# A minibinder against the PUA domain of an rRNA methyltransferase

The starting design is an 86-residue helical minibinder that rests its third and fourth helices, and the loop after them, against its target: the PUA domain of ribosomal RNA large subunit methyltransferase I from Photobacterium profundum. All structures and binding effects described here are computed, not measured.

Target sequence: TTSIYLVKGREKSLRRRHPWVFSRGIDRIEGNKPSMGETVEVYDNKGEWLARGAYSPQSQIRIRVWTFDKKEVINVDFFVK

Starting design: MSIAERFLNLKGMSKKEREKVIKELEKKEKEEGDEDEKDVFSYLKEVVKMLGDPNLPDLALMALAEAEGSGFPAVEWFRKLLLKNQ

Computed backbone of the complex, before any changes:
């Protein structure tokens, strides 16, 4: 499991449902070192869960969020729409 | 204007037109107080530079299509800027 903690104040965009986390917005990474495409958990600076997304280590858009619902999982039905 | 029509217009931009757009993005980036919006403007500037690279233009167009779904105000401003420069 990889946990991404945002710089204080950077959570505002995710709370507005904007789907990108930029590299400059990441304060620290805890847990396993993520590879390209790996799912990561995103938290605000205080440790409150915000989102889950795909990690891109070579991109300014470091994380592309695919859910703001902690209980949501990806399956075939999710992508059919 | 359809997405396909906008992509064709972007592929047809001259170097001079791209440089003008990049300067406008730099101005917006400097003026912006919201750090996420600043990063969006910076990203869009790099995407416009990719349009001018003969090896990367399809990747740049894919990045722009993704950006239009993002909801960031900076992307909406950028879309309007491109319409003015047609």
């Amino acid at each position: 499991t990889t946990s991404i903690y945002l710089v204080k104040g950077r959570e505002k965009s995710l709370r507005r449902r904007h789907p990108w986390v930029f590299s400059r917005g990441i304060d620290r990474i805890e847990g396993n070192k993520p590879s390209m495409g790996e799912t990561v958990e995103v938290y605000d600076n205080k440790g409150e869960w915000l989102a889950r997304g795909a990690y891109s280590p070579q991109s300014q858009i470091r994380i592309r969020v695919w859910t703001f619902d902690k209980k949501e999982v990806i399956n075939v039905d999710f992508f059919v729409k | 204007m359809s997405i396909a029509e906008r992509f064709l217009n972007l592929k047809g931009m001259s170097k001079k037109e791209r440089e003008k757009v990049i300067k406008e993005l730099e101005k917006k980036e400097k003026e912006e107080g919201d750090e996420d919006e600043k990063d969006v403007f910076s990203y869009l500037k790099e995407v416009v530079k990719m349009l001018g690279d003969p090896n990367l233009p399809d990747l740049a167009l894919m990045a722009l299509a993704e950006a239009e779904g993002s909801g960031f105000p900076a992307v909406e401003w950028f879309r309007k800027l491109l319409l003015k420069n047609q």

On the binder's third helix, Glu35, Asp36 and Asp39 face the target's Arg10 and Arg24, while the binder's Val40 and Tyr43 cover a patch formed by target Trp20, Phe22 and Ile61. From the fourth helix, Glu66, Ala67 and Ser70 also lean on target Trp20. The binder's loop brings Gly71 and Phe72 up to target His18.

Each round makes several swaps in the template, the best binder so far.

## The acidic side chains and their neighbours

Round 1 combines D36S, D39V and P54E. Binder Asp36 forms a salt bridge with target Arg10 and a hydrogen bond with Ser13. Binder Asp39 pairs with target Arg10 and Arg24 and touches Phe22, while the binder's Pro54 has no lasting contact. Predicted binding is much weaker, and the model cannot place the binder reliably. Removing negative charges opposite the arginines is a plausible cause.

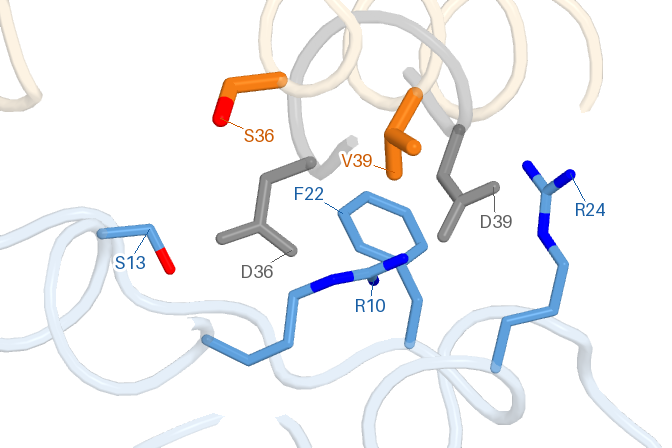
D39V and D36S near target Arg10, Ser13, Phe22 and Arg24, with old side chains gray, new ones orange and target residues blue. Only one of the repeated predictions is pictured each time, with dashes for its possible hydrogen bonds; the description keeps to bonds found in a majority of the models.

Round 2 brings D36E, V40R and F72Y. In the template, Asp36 holds target Arg10 and Ser13, Val40 rests on target Phe22, and Phe72 lies against target Ser13, His18 and Trp20. The variant is far less likely to bind, by the model, and has no dependable pose. Arginine may suit an aromatic patch bordered by positive charges poorly, though no swap is tested alone.

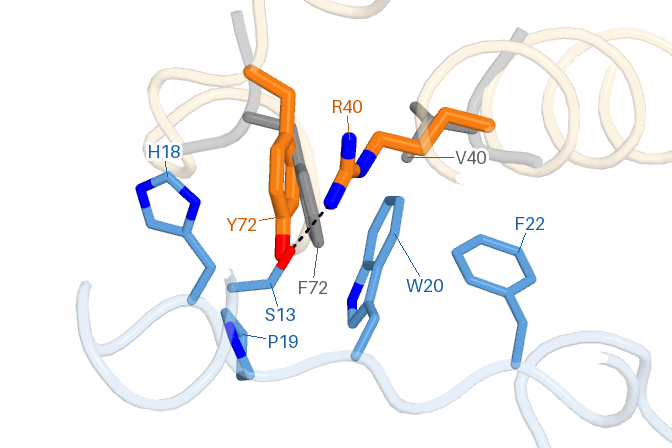
F72Y and V40R beside target His18, Trp20 and Phe22.

Round 3 pairs D36S with E66Q. Binder Asp36 pairs with target Arg10, and binder Glu66 lies along target Trp20 while bridging to Arg64. Together they are predicted to be strongly deleterious, leaving the placement uncertain. Both replacements are polar but uncharged, which suggests that charge matters at one or both sites.

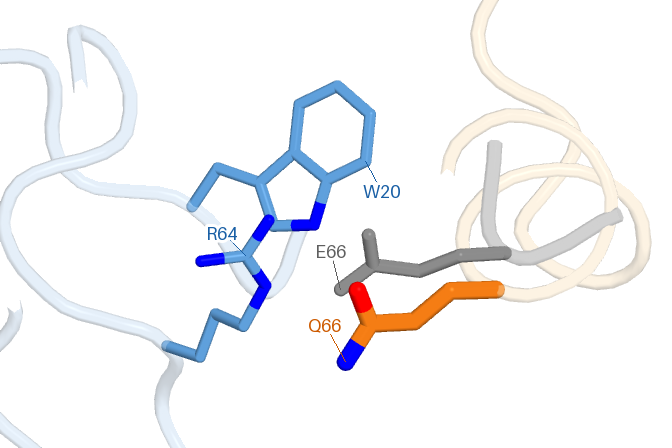
E66Q near target Trp20 and Arg64, with the variant laid onto the template's pose.

## The loop beside target His18

Round 4 makes L10S and F72Y, still in the starting design. Leu10, on the binder's first helix, has no regular partner on the target; binder Phe72 touches target Ser13, His18 and Trp20. This variant is predicted to bind better and becomes the template. The new Tyr72 sits against target His18, Pro19 and Trp20 and hydrogen-bonds to the Trp20 backbone, although binder Asp36 loses its hydrogen bond to target Ser13. Since binder Ser10 stays off the interface, the likelier source of the gain is tyrosine, which adds a hydroxyl while keeping the ring.

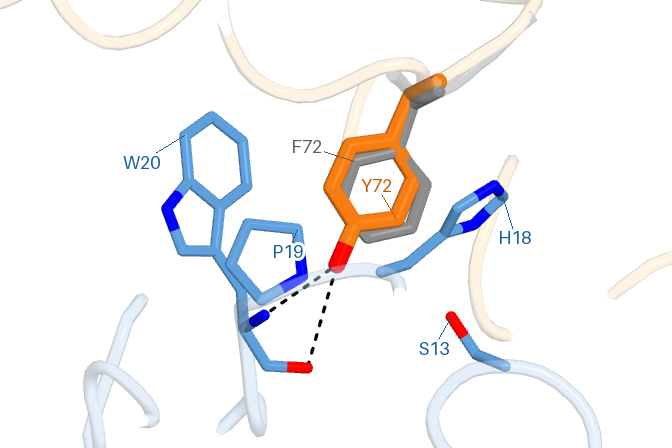
F72Y among target Ser13, His18, Pro19 and Trp20.

Round 5 applies E35Q, E46S and Y72L. Binder Glu35 touches target Arg10 and pairs with Arg24, binder Glu46 grazes target Gln60, and Tyr72 has the contacts just described. The model predicts much weaker binding. The new Gln35 keeps the Arg10 contact without the salt bridge, and Leu72 keeps target His18 and Trp20 but loses Pro19 and the backbone bond. These losses apparently outweigh the gains, which include a hydrogen bond from binder Ser46 to target Gln60.

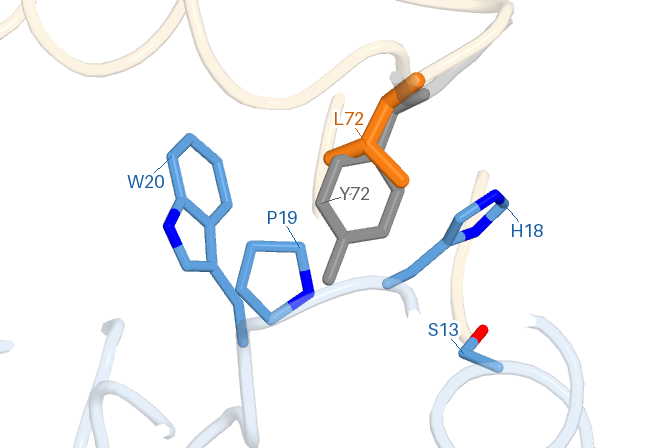
Y72L beside target His18, Pro19 and Trp20.

## The helices, near and far from target Trp20

Round 6 tries A4V and L59E, on the binder's first and fourth helices, where neither old residue consistently meets the target. The pair is predicted to be neutral, and the template stays. Neither new residue engages the target. Elsewhere, target Trp20 gains a hydrogen bond with binder Glu66 and loses contact with binder Ala67.

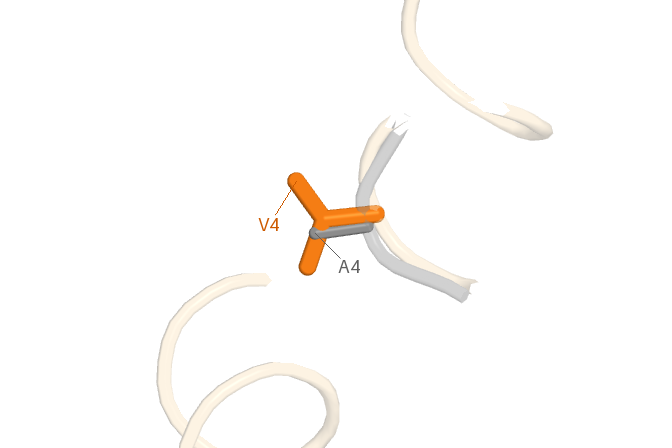
A4V, with no target residue close enough to draw.

Round 7 introduces S42A, E46D and A67I. Binder Ser42 hydrogen-bonds to target Gln60, which binder Glu46 only brushes, and binder Ala67 sits against target Trp20. Predicted binding is weaker. The new Asp46 takes over the Gln60 bond, which Ala42 cannot make. Ile67 still meets Trp20, but binder Ser70 loses target Pro19, so the bulkier side chain may be nudging the helix.

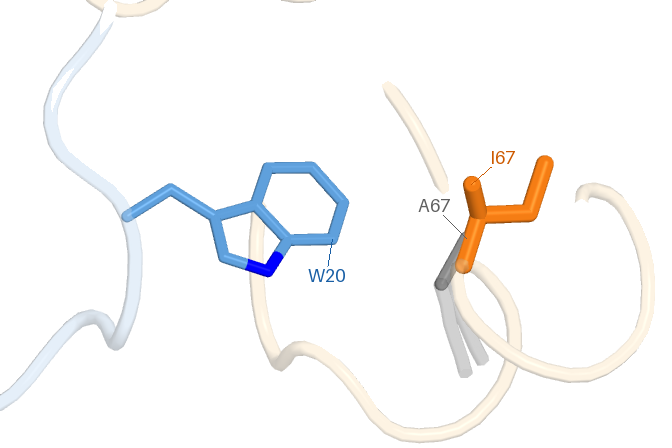
A67I against target Trp20.

In round 8 the swaps are E35K, Y43D and A67T. The template's Glu35 pairs with target Arg24, its Tyr43 covers target Trp20 and Ile61, and its Ala67 also touches Trp20. The result is predicted to bind far worse, with no trustworthy pose. Lysine probably repels the arginines, and aspartate would replace a broad ring with a charge against nonpolar surface.

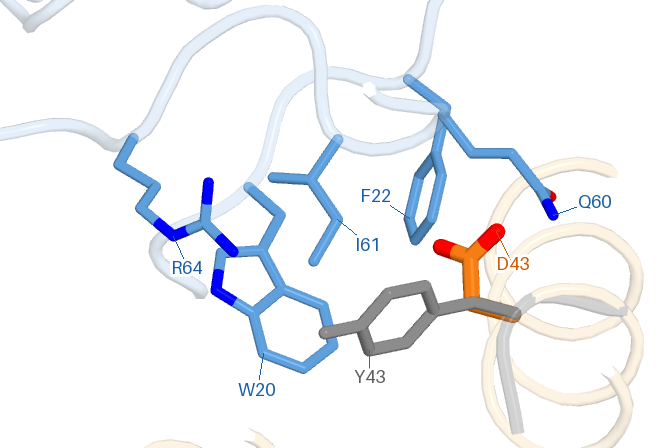
Y43D laid onto the template's pose, near target Trp20, Phe22 and Ile61.

Round 9 joins V40D to A67I, replacing binder residues that touch target Phe22 and Trp20, respectively. By the model, binding is much less likely, and no clear arrangement emerges. The drop exceeds that of round 7, which shared A67I, hinting that burying aspartate against phenylalanine is costly.

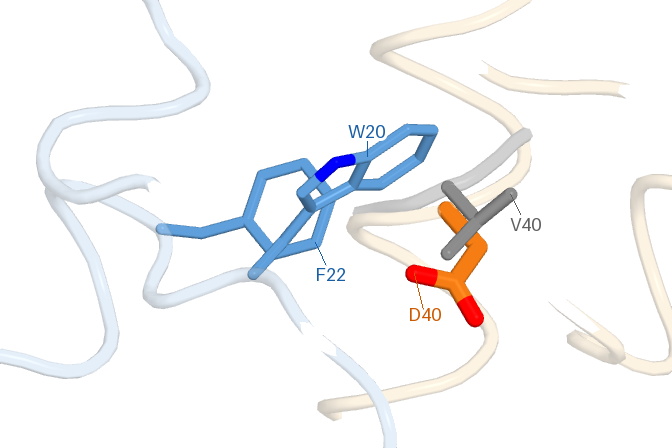
V40D laid onto the template's pose, beside target Trp20 and Phe22.

## The rim and the arginine patch

Round 10 makes E37Q, M50K and P57Y, all at binder positions without stable target contacts. The set is predicted to be beneficial, and all three enter the template alongside L10S and F72Y. The new Gln37 just brushes target His18, Lys50 and Tyr57 remain off the interface, and binder Tyr43 regains a contact with target Phe22. These small changes do not clearly explain the gain.

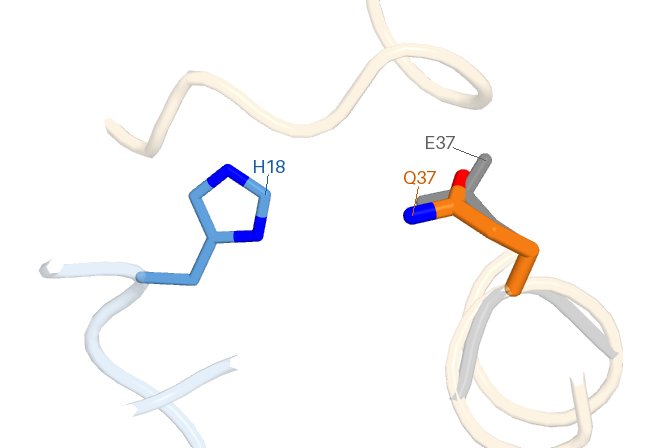
E37Q near target His18.

Round 11 tests D36Y and D39A. Both binder aspartates pair with target Arg10, and Asp39 also pairs with target Arg24. Predicted binding is far weaker, and the binder finds no reliable position. As in round 1, lost charge pairing is the likely reason, perhaps with crowding from tyrosine.

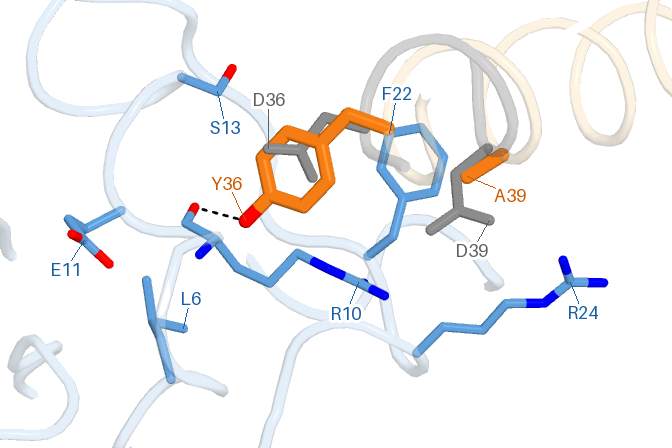
D36Y and D39A near target Arg10, Ser13, Phe22 and Arg24.

## Around target Trp20 and Phe22

Round 12 consists of K50M, Y57F and Y72F. Of these binder positions only Tyr72 engages the target, at His18, Pro19 and Trp20. The variant is predicted to bind much worse. Its Phe72 lacks the Pro19 contact and backbone bond, while its Val40 leaves target Trp20 and its Ser42 stops bonding to target Gln60. The missing hydroxyl probably contributes, but the other swaps may too.

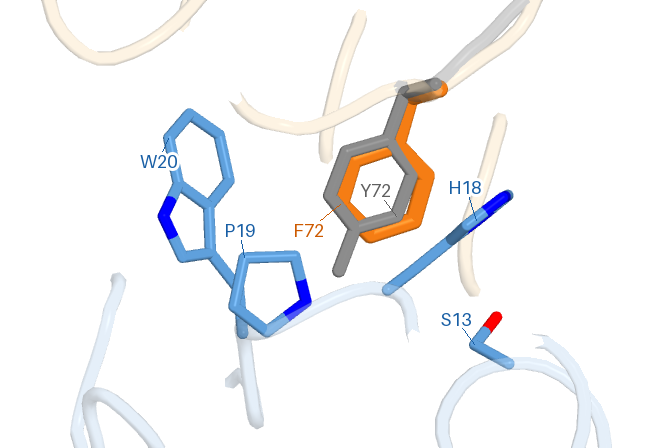
Y72F beside target His18, Pro19 and Trp20.

Round 13 couples D39M with V40I. Binder Asp39 bridges target Arg10 and Arg24, and binder Val40 now touches both target Trp20 and Phe22. The combination is predicted to be highly deleterious, and the pose is unresolved. Isoleucine adds only one carbon, so the lost charge seems the likelier cause, though crowding remains possible.

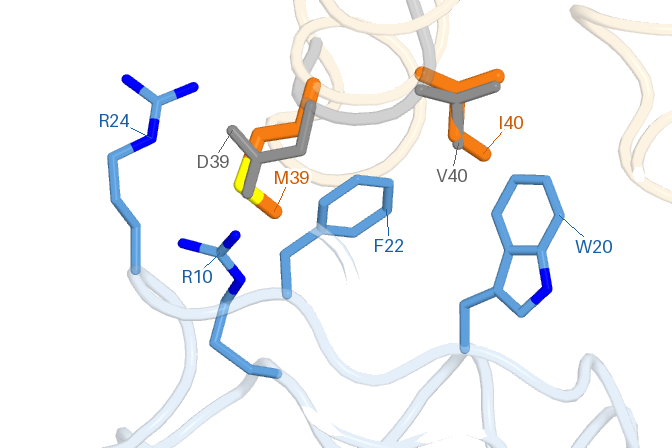
D39M and V40I facing target Arg10, Trp20, Phe22 and Arg24.

Round 14 makes L8E and Y72F. Binder Leu8 has no persistent target contact, whereas binder Tyr72 bonds to the backbone of target Trp20. The model finds this variant less likely to bind. The new Glu8 stays off the interface, Phe72 retains only target His18 and Trp20, and binder Val40 again loses Trp20. With rounds 4 and 12, this points to a useful hydroxyl, although that swap never appears alone.

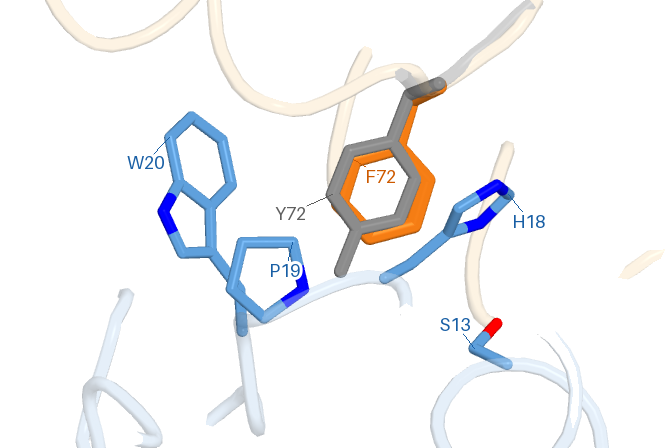
Y72F with target Ser13, His18, Pro19 and Trp20.

Round 15 uses E66L and Y72W. The template's Glu66 meets target Trp20 and Arg64, and its Tyr72 spans target His18 to Trp20. Predicted binding weakens sharply. The new Leu66 makes no lasting contact, and Trp72 touches target Ser13, His18 and Trp20 without the backbone bond. Binder Tyr43, Ser70 and Gly71 lose their links to target Phe22, Pro19 and His18, respectively. The lost salt bridge, the larger ring or both may be unsettling the interface.

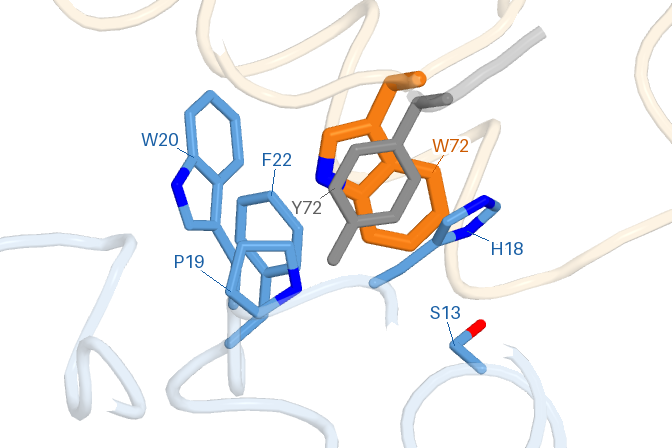
Y72W near target Ser13, His18, Pro19, Trp20 and Phe22.

Round 16 brings together D39L, S70P and G71S. Binder Asp39 pairs with target Arg10 and Arg24, binder Ser70 touches target Pro19 and Trp20, and the backbone of binder Gly71 hydrogen-bonds to target His18. This design is predicted to bind far worse and cannot be placed with confidence. Besides the lost charge, proline may distort the helix end, and serine may resist a turn that glycine allows.

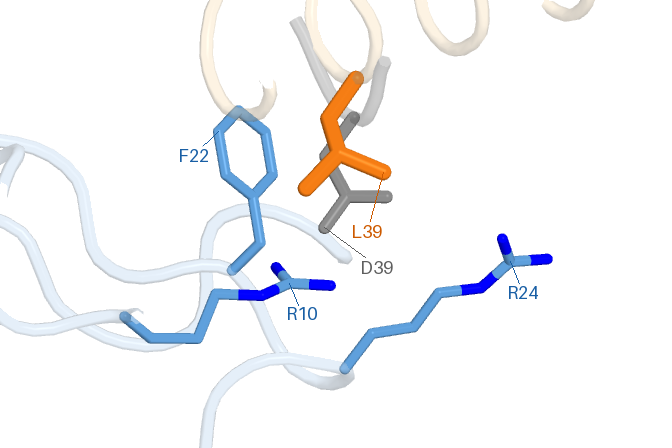
D39L facing target Arg10, Phe22 and Arg24.

## The interface as a whole

The best design is the template from round 10, carrying L10S, E37Q, M50K, P57Y and F72Y. It is predicted to bind far better than the start, with a confidently modelled interface.

Final design: MSIAERFLNSKGMSKKEREKVIKELEKKEKEEGDEDQKDVFSYLKEVVKKLGDPNLYDLALMALAEAEGSGYPAVEWFRKLLLKNQ

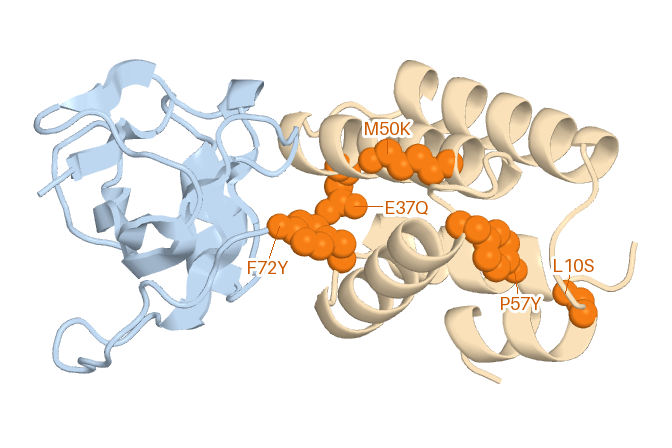
The final complex, with the target pale blue, the binder pale orange and side chains that differ from the start as orange spheres.

The predictions favor acidic side chains around a nonpolar centre. Binder Glu35, Asp36 and Asp39 complement target Arg10 and Arg24, and binder Glu66 complements target Arg64. Over the target's Trp20 and Phe22, the favored binder has a compact hydrophobic Val40, an aromatic Tyr43 and a small Ala67. Its Ser42 bonds to target Gln60, and its small Ser70 and Gly71 fit beside target Pro19 and His18. At binder position 72, designs with tyrosine, which can bond to the target backbone, are favored over those with phenylalanine, leucine or tryptophan.

The predictions argue against removing those acids, putting charge at binder positions 40 or 43, or enlarging position 67. Because every round mixes swaps, these preferences remain inferences, and positions away from the contact surface may matter too.